Reading mutations in a nanobody against a bacterial ferredoxin subunit

The target is the ferredoxin subunit of a bacterial non-heme iron oxygenase: MARFVKVADVGEVPPGTVKLVFVEGFPVALYNVEGQVYATDDTCTHDEASMSEGKLTGPVIKCYLHGAEYDVRTGKVLRMPAVAPLNTHAVKVEGKEIWVSLDGQGQGGGSL

The starting nanobody is: EVQLVESGGGLVQAGGSLRLSCVASGIKELTGFMAWYRQPPGNERDWVATIYHKVLSYADSVKGRFTVSRDNAKNTLYLQMNSLEPEDTATYYCWDFLREIWGQGTLVTVSS

Modelled complex:
């Protein structure tokens, strides 16, 4: 069974917004795309910039520092300079609570 | 080659305080992306605190009692631990997210 950690209430992540949360110490960005919540690593794969400080347009997150773009649903790179995709993480919403699991695909702190 | 060395652990009575240090060598400066984890005897490694850019985040079990900080001039990450409880007994490790390296650990034993 995947281990899920509660990270936020739904009201903390309104549609069209990005929120930084920490899952077992690891920084994760939550994205609300038209009522669906997705999660990726918060750290841009091109540089150390925080994705949660970027601009979300639909399912596309744009890194503020060099303008790399990713699809938040898959982590795929949509625009250079990024080359490596963002890791995505499983999200579930139970009632008004948002839960995230790093078990499926995470880059947790190495071998945690 | 980068190394992290923790120190400051020891035996302390419940209610006491300790300050742990994590000194980084082989780098010009600490990254803005580091954490403390701990491993209680016979248990898995648990998250304690993260410093991520300007954001400080703590596990619920230590909020209000522990403070993470850094001194860039000394390349040192600190963990101030107050109001220690026997359940805080563990080996404490620092972690560098960007380099994906652990320190060797420093043992903290809190006696009742």
């Amino acid at each position: 069974m995947a281990r899920f950690v509660k990270v936020a209430d739904v009201g903390e992540v309104p549609p069209g917004t990005v929120k930084l949360v920490f899952v077992e110490g690891f920084p994760v960005a939550l994205y609300n795309v038209e009522g669906q919540v997705y999660a990726t690593d918060d750290t841009c794969t091109h540089d150390e910039a925080s994705m949660s400080e970027g601009k979300l347009t639909g399912p596309v997150i744009k890194c503020y520092l060099h303008g790399a773009e990713y699809d938040v649903r898959t982590g795929k790179v949509l625009r250079m300079p990024a080359v490596a995709p963002l890791n995505t993480h499983a999200v579930k919403v139970e009632g008004k609570e948002i839960w995230v699991s790093l078990d499926g695909q995470g880059q947790g702190g190495g071998s945690l | 080659e980068v190394q992290l060395v923790e120190s400051g652990g020891g035996l302390v009575q419940a209610g006491g305080s300790l300050r742990l240090s994590c000194v980084a060598s082989g780098i010009k400066e600490l990254t803005g992306f580091m954490a403390w984890y701990r491993q209680p005897p016979g248990n898995e490694r648990d998250w304690v605190a993260t410093i991520y850019h300007k954001v400080l985040s703590y596990a619920d079990s230590v909020k209000g009692r522990f403070t993470v900080s850094r001194d860039n001039a000394k390349n040192t990450l600190y963990l101030q631990m107050n109001s220690l409880e026997p359940e805080d007994t563990a080996t404490y490790y620092c972690w560098d997210f960007l380099r994906e390296i652990w320190g060797q650990g420093t043992l903290v034993t809190v006696s009742s």

Every structure and binding outcome here is computed, and none is measured. Residues are numbered sequentially along each chain, not by an antibody scheme.

The nanobody sits on the target's strand residues Leu20, Phe22, Phe26 and Pro27 and on nearby loops. From CDR1, Phe33 touches target Pro27 and Thr43. From CDR2, Tyr52 lies against target Leu20, Phe22 and Pro27 and hydrogen-bonds to Asp42 and Thr43. From CDR3, Phe97 meets target Phe26 and Leu98 meets Glu48, while framework Tyr37 and Trp47 reach target Glu24. Each mutant is built on and compared with the current lead, initially this design.

What happens on changing leucine 98 to arginine and glutamate 100 to asparagine in CDR3?

Prediction: Affinity is expected to stay about the same, and neither mutation is kept. Arg98 adds a salt bridge to target Glu48, while Asn100 only grazes target Gly108. The binder's Tyr37 loses its hydrogen bond to the Glu24 backbone, which may offset the gain.

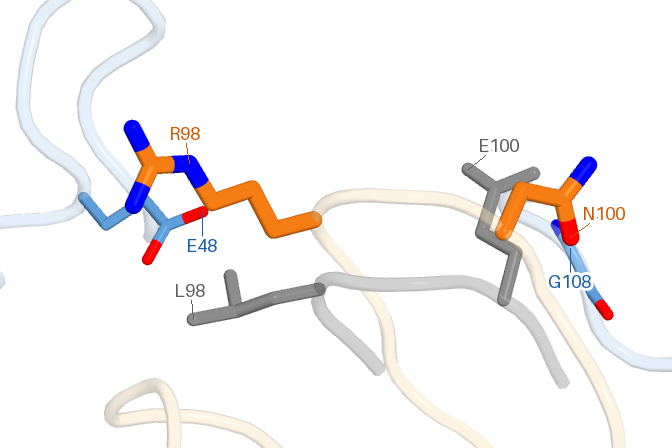
Leucine 98 to arginine and glutamate 100 to asparagine with target Glu48 and Gly108; old side chains are gray, new ones orange and target residues blue. In every panel, a dashed line is a polar contact in that particular model; the text counts only contacts that most of the models share.

How about phenylalanine 33 to tyrosine with tyrosine 52 to methionine?

Prediction: The pair is expected to reduce affinity sharply. No reliable pose emerges, so new contacts cannot be read. Methionine lacks the ring and hydroxyl that Tyr52 presents to the target, though Tyr33 may share the blame.

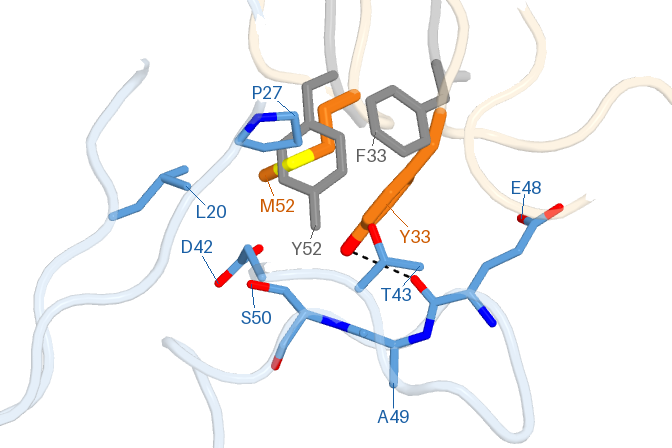
Tyrosine 52 to methionine and phenylalanine 33 to tyrosine near target Pro27, Asp42 and Thr43.

What follows from glycine 32 to glutamine in CDR1, plus histidine 53 to phenylalanine and valine 55 to isoleucine in CDR2?

Prediction: This mutant is expected to reduce affinity. Gln32 hardly reaches target Glu48. Phe53 trades a hydrogen bond to the Glu48 backbone for packing along target Glu48, Ala49 and Ser50, and Ile55 keeps Phe22 but loses Leu20. The added packing may not repay those losses.

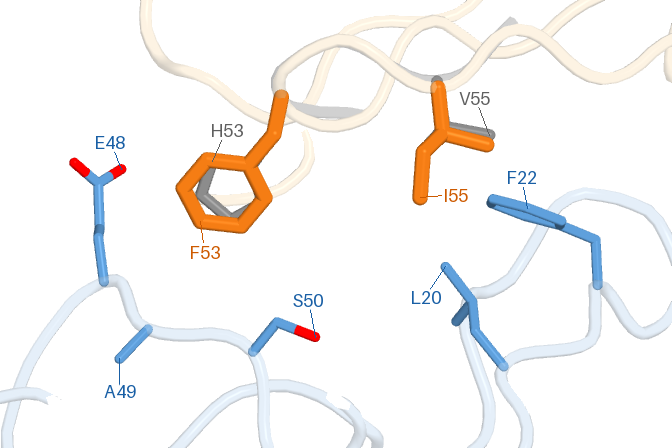
Histidine 53 to phenylalanine and valine 55 to isoleucine with target Leu20, Phe22 and Glu48.

What about tyrosine 52 to leucine, with tryptophan 95 to isoleucine in CDR3?

Prediction: A large drop in affinity is expected. The complex cannot be placed with confidence. Trp95 has no steady target contact, so suspicion falls on Leu52, which cannot replace tyrosine's side-chain hydrogen bonds.

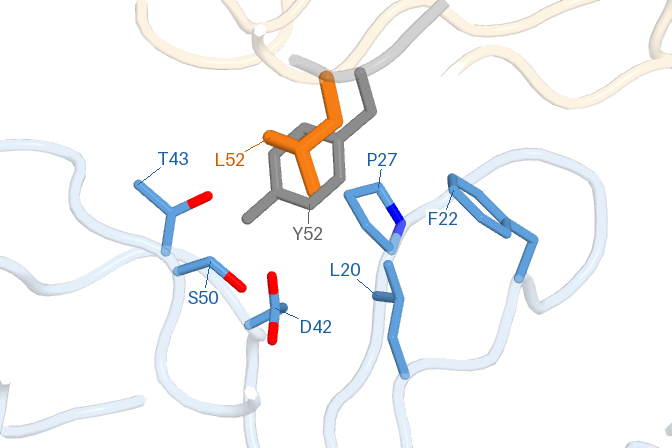
Tyrosine 52 to leucine near target Phe22, Asp42 and Thr43.

How does the design respond to tyrosine 52 to glutamate, phenylalanine 97 to tyrosine and leucine 98 to lysine?

Prediction: Together they are expected to reduce affinity. The pose shifts, and Glu52 gives up target Leu20, Phe22 and tyrosine's hydrogen bonds while bringing negative charge close to Asp42. That repulsion plausibly helps outweigh Tyr97's new hydrogen bond to target Asp41. Lys98 simply rests against Glu48.

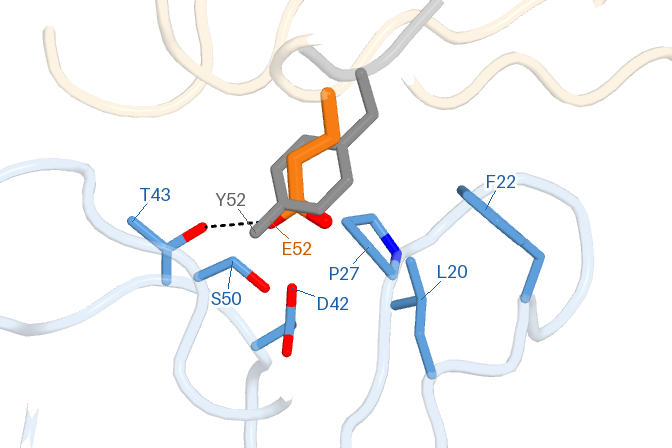
Tyrosine 52 to glutamate with target Pro27, Asp42 and Thr43.

What comes of phenylalanine 33 to arginine, with threonine 50 to asparagine in CDR2?

Prediction: Expect greatly reduced affinity. No dependable pose is found. Arginine may suit the nonpolar target Pro27 poorly, and asparagine may disturb Thr50's fit against target Phe22 and the Gly25 backbone.

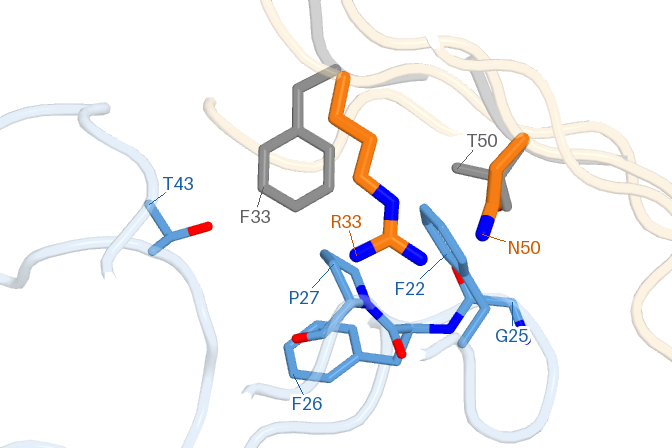
Phenylalanine 33 to arginine and threonine 50 to asparagine, overlaid on the lead's pose, near target Phe22, Gly25 and Pro27.

And serine 57 to aspartate in CDR2, with phenylalanine 97 to leucine?

Prediction: These are expected to reduce affinity substantially. Both positions keep their target partners, Phe22 and Phe26 respectively, and Leu97 adds Pro27, so contacts alone do not explain it. A charge against Phe22 or the loss of a ring beside Phe26 could be costly.

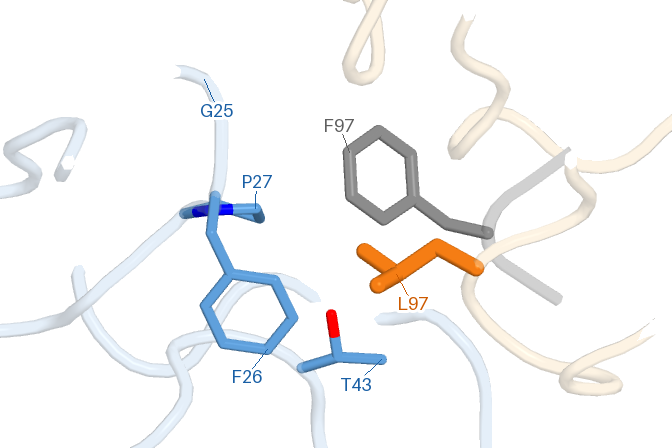
Phenylalanine 97 to leucine with target Phe26 and Pro27.

What if phenylalanine 33 to tyrosine accompanies tyrosine 52 to lysine?

Prediction: Affinity is expected to fall steeply. The pose is again uncertain. Lysine might complement target Asp42, but offers no flat ring for Leu20, Phe22 and Pro27. The effect of Tyr33 cannot be separated out.

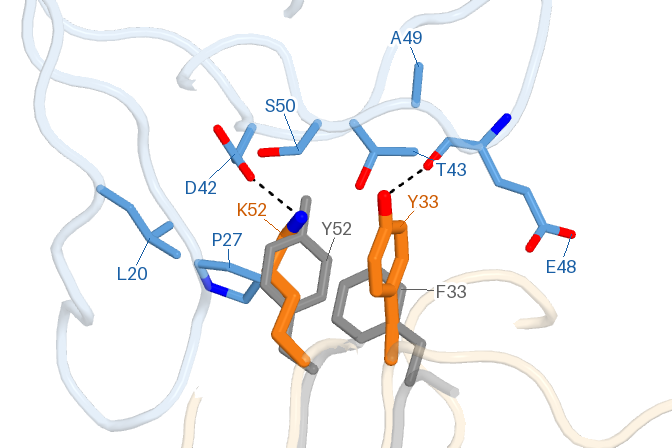
Tyrosine 52 to lysine and phenylalanine 33 to tyrosine near target Leu20, Pro27 and Asp42.

What do serine 57 to valine and leucine 98 to arginine do together?

Prediction: They are expected to enhance affinity, and this mutant becomes the current lead. Val57 puts a nonpolar branch against target Phe22, Arg98 forms a salt bridge with Glu48, and the binder's Phe33 gains target Phe26. Arg98 gave no net gain alongside Asn100, which hints that valine matters, although neither is tested alone.

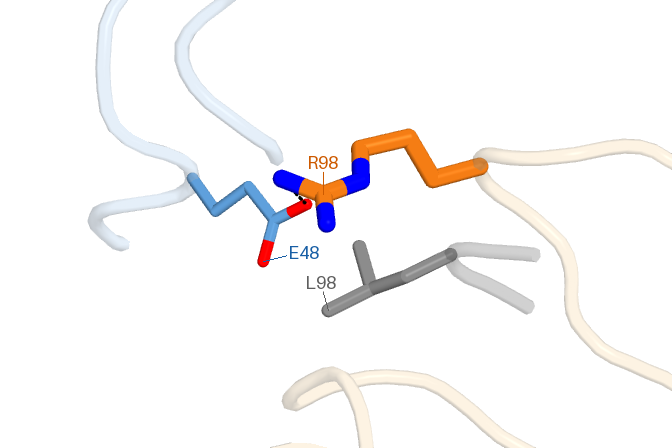
Leucine 98 to arginine with target Glu48.

On this lead, what is the effect of glycine 32 to glutamine and phenylalanine 97 to histidine?

Prediction: Enhanced affinity is expected, and both mutations carry forward. Where glycine only brushed target Glu48, Gln32 lies against it and forms a hydrogen bond through its own backbone. His97 keeps a ring on target Phe26. The closer hold on Glu48 may explain the gain.

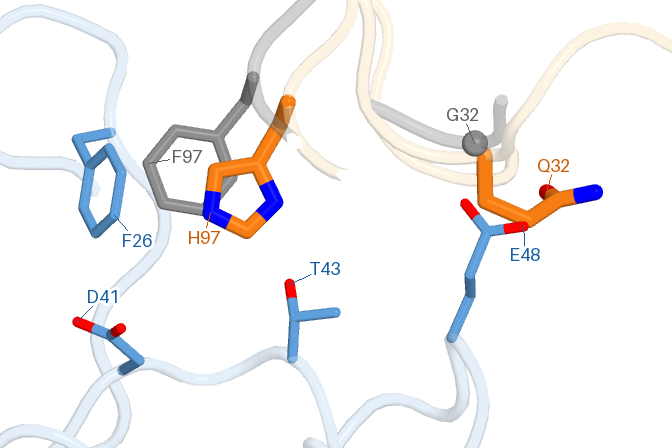
Phenylalanine 97 to histidine and glycine 32 to glutamine with target Phe26 and Glu48.

What about threonine 31 to histidine in CDR1, threonine 50 to serine and tryptophan 95 to leucine?

Prediction: The combination is expected to reduce affinity severely. His31 hydrogen-bonds to target Glu48 where threonine packed, but the pose moves and Gln32 loses its hold there. Ser50 retains the bond to the target's Gly25 backbone without threonine's packing, perhaps for want of a methyl group. Leu95 makes no steady contact.

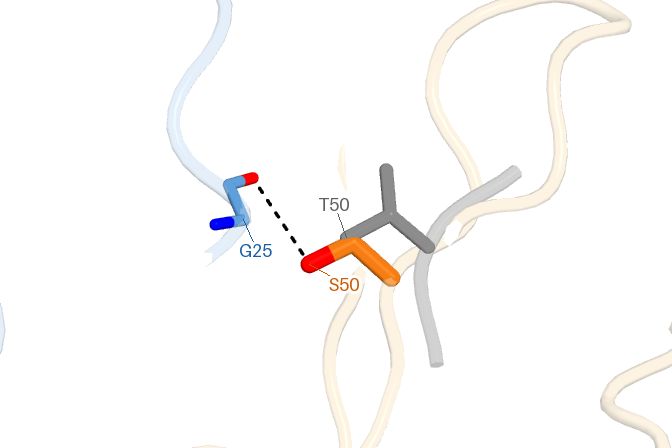
Threonine 50 to serine with target Gly25.

How do threonine 31 to serine, tyrosine 52 to asparagine and arginine 98 to histidine fare?

Prediction: Much lower affinity is expected. There is no trustworthy pose to inspect. Asparagine is probably too short to span Tyr52's site, and the other mutations shrink side chains that lay against target Glu48.

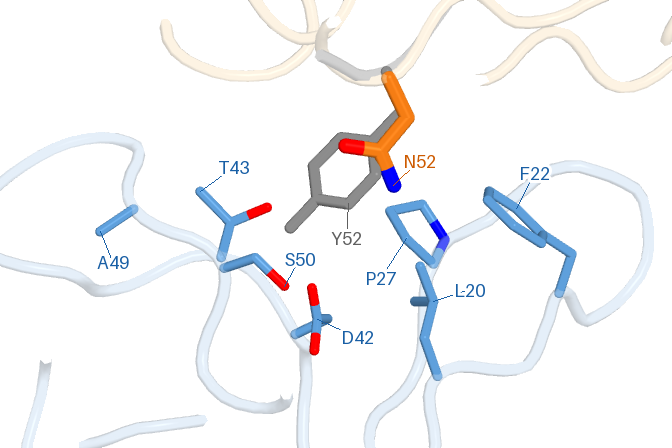
Tyrosine 52 to asparagine, overlaid on the lead's pose, near target Phe22, Asp42 and Thr43.

What results from histidine 53 to phenylalanine, valine 55 to isoleucine and glutamate 100 to asparagine?

Prediction: This set is expected to enhance affinity and becomes the current lead. Phe53 packs against target Glu48 and Ala49, giving up histidine's hydrogen bond, and Ile55 stays on Phe22. Arg98 gains a salt bridge to target Asp47, and His97 reaches Thr43. Asn100 has no steady contact, but removing an acid near an acidic target may help. Phe53 and Ile55 appeared earlier in a less favorable mutant, so context seems to matter.

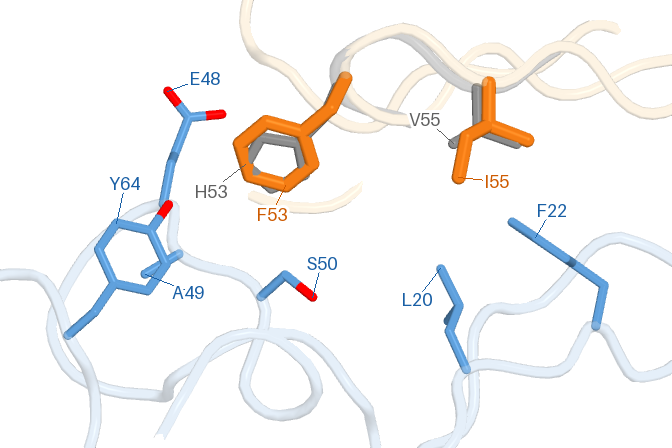
Histidine 53 to phenylalanine and valine 55 to isoleucine with target Phe22, Glu48 and Ala49.

What happens with phenylalanine 33 to leucine, phenylalanine 53 to leucine and valine 57 to threonine?

Prediction: The mutant is expected to reduce affinity considerably. Leu33 and Thr57 keep their target partners, but Leu53 leaves Glu48 and Ala49 and only skims target Ser50. Tyr52's hydrogen bond to Thr43 and Arg98's bridge to Asp47 also go, suggesting that the rings help seat the binder.

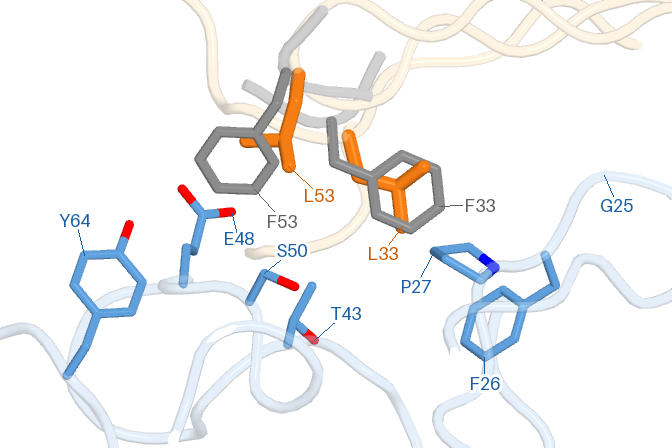
Phenylalanines 33 and 53 to leucine with target Phe26, Pro27, Glu48 and Ser50.

And threonine 31 to proline, tyrosine 52 to arginine and valine 57 to arginine?

Prediction: A major loss of affinity is expected. No convincing pose forms. The arginines would bring bulky charges to the nonpolar patch around target Phe22, and proline could bend CDR1 away from Glu48.

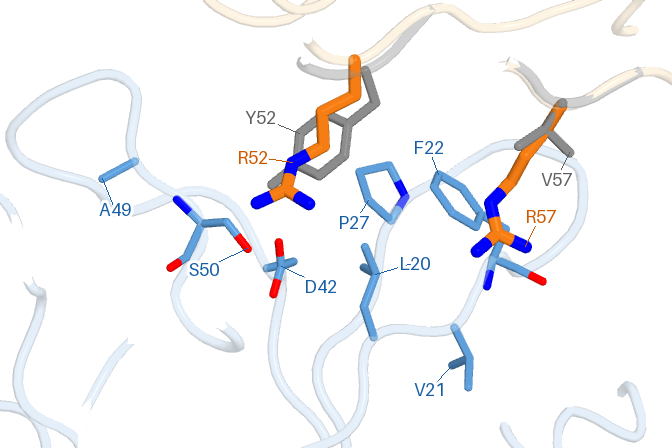
Tyrosine 52 and valine 57 to arginine, overlaid on the lead's pose, near target Leu20, Phe22 and Asp42.

What about tyrosine 52 to phenylalanine with valine 57 to proline?

Prediction: These mutations are expected to reduce affinity. Phe52 preserves the ring's packing but loses the hydrogen bonds to target Asp42 and Thr43, suggesting that the hydroxyl matters. Pro57 still touches target Phe22 but may strain the backbone, and Phe53 slips off Glu48.

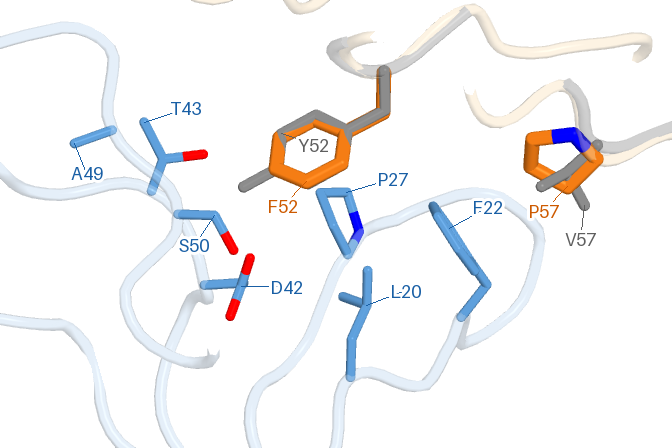
Tyrosine 52 to phenylalanine and valine 57 to proline with target Phe22, Asp42 and Thr43.

The best design carries Gln32, Phe53, Ile55, Val57, His97, Arg98 and Asn100, and is predicted to bind far better than the start: EVQLVESGGGLVQAGGSLRLSCVASGIKELTQFMAWYRQPPGNERDWVATIYFKILVYADSVKGRFTVSRDNAKNTLYLQMNSLEPEDTATYYCWDHRRNIWGQGTLVTVSS

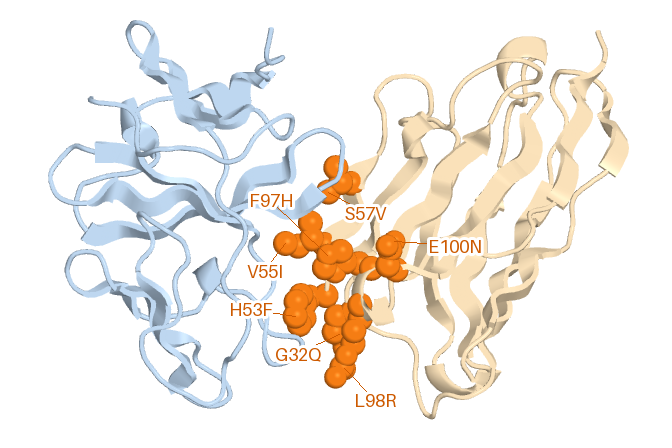
The final complex, with the target pale blue, the binder pale orange and side chains that differ from the start as orange spheres.

Against this target, the predictions favor tyrosine at binder position 52, with its ring on Leu20, Phe22 and Pro27 and its hydroxyl available to Asp42 and Thr43. Every mutant replacing it fares worse, though each carries other mutations. They also favor nonpolar Ile55 and Val57 on target Phe22, rings at 33 and 97 on Phe26, and Thr50 on Gly25. The target's acidic loop suits Thr31, Gln32 and Phe53 packed around Glu48, with Arg98 bridging Asp47 and Glu48. The predictions argue against charges facing Phe22, an acid beside Asp42, and trading the interface's aromatic rings for smaller side chains.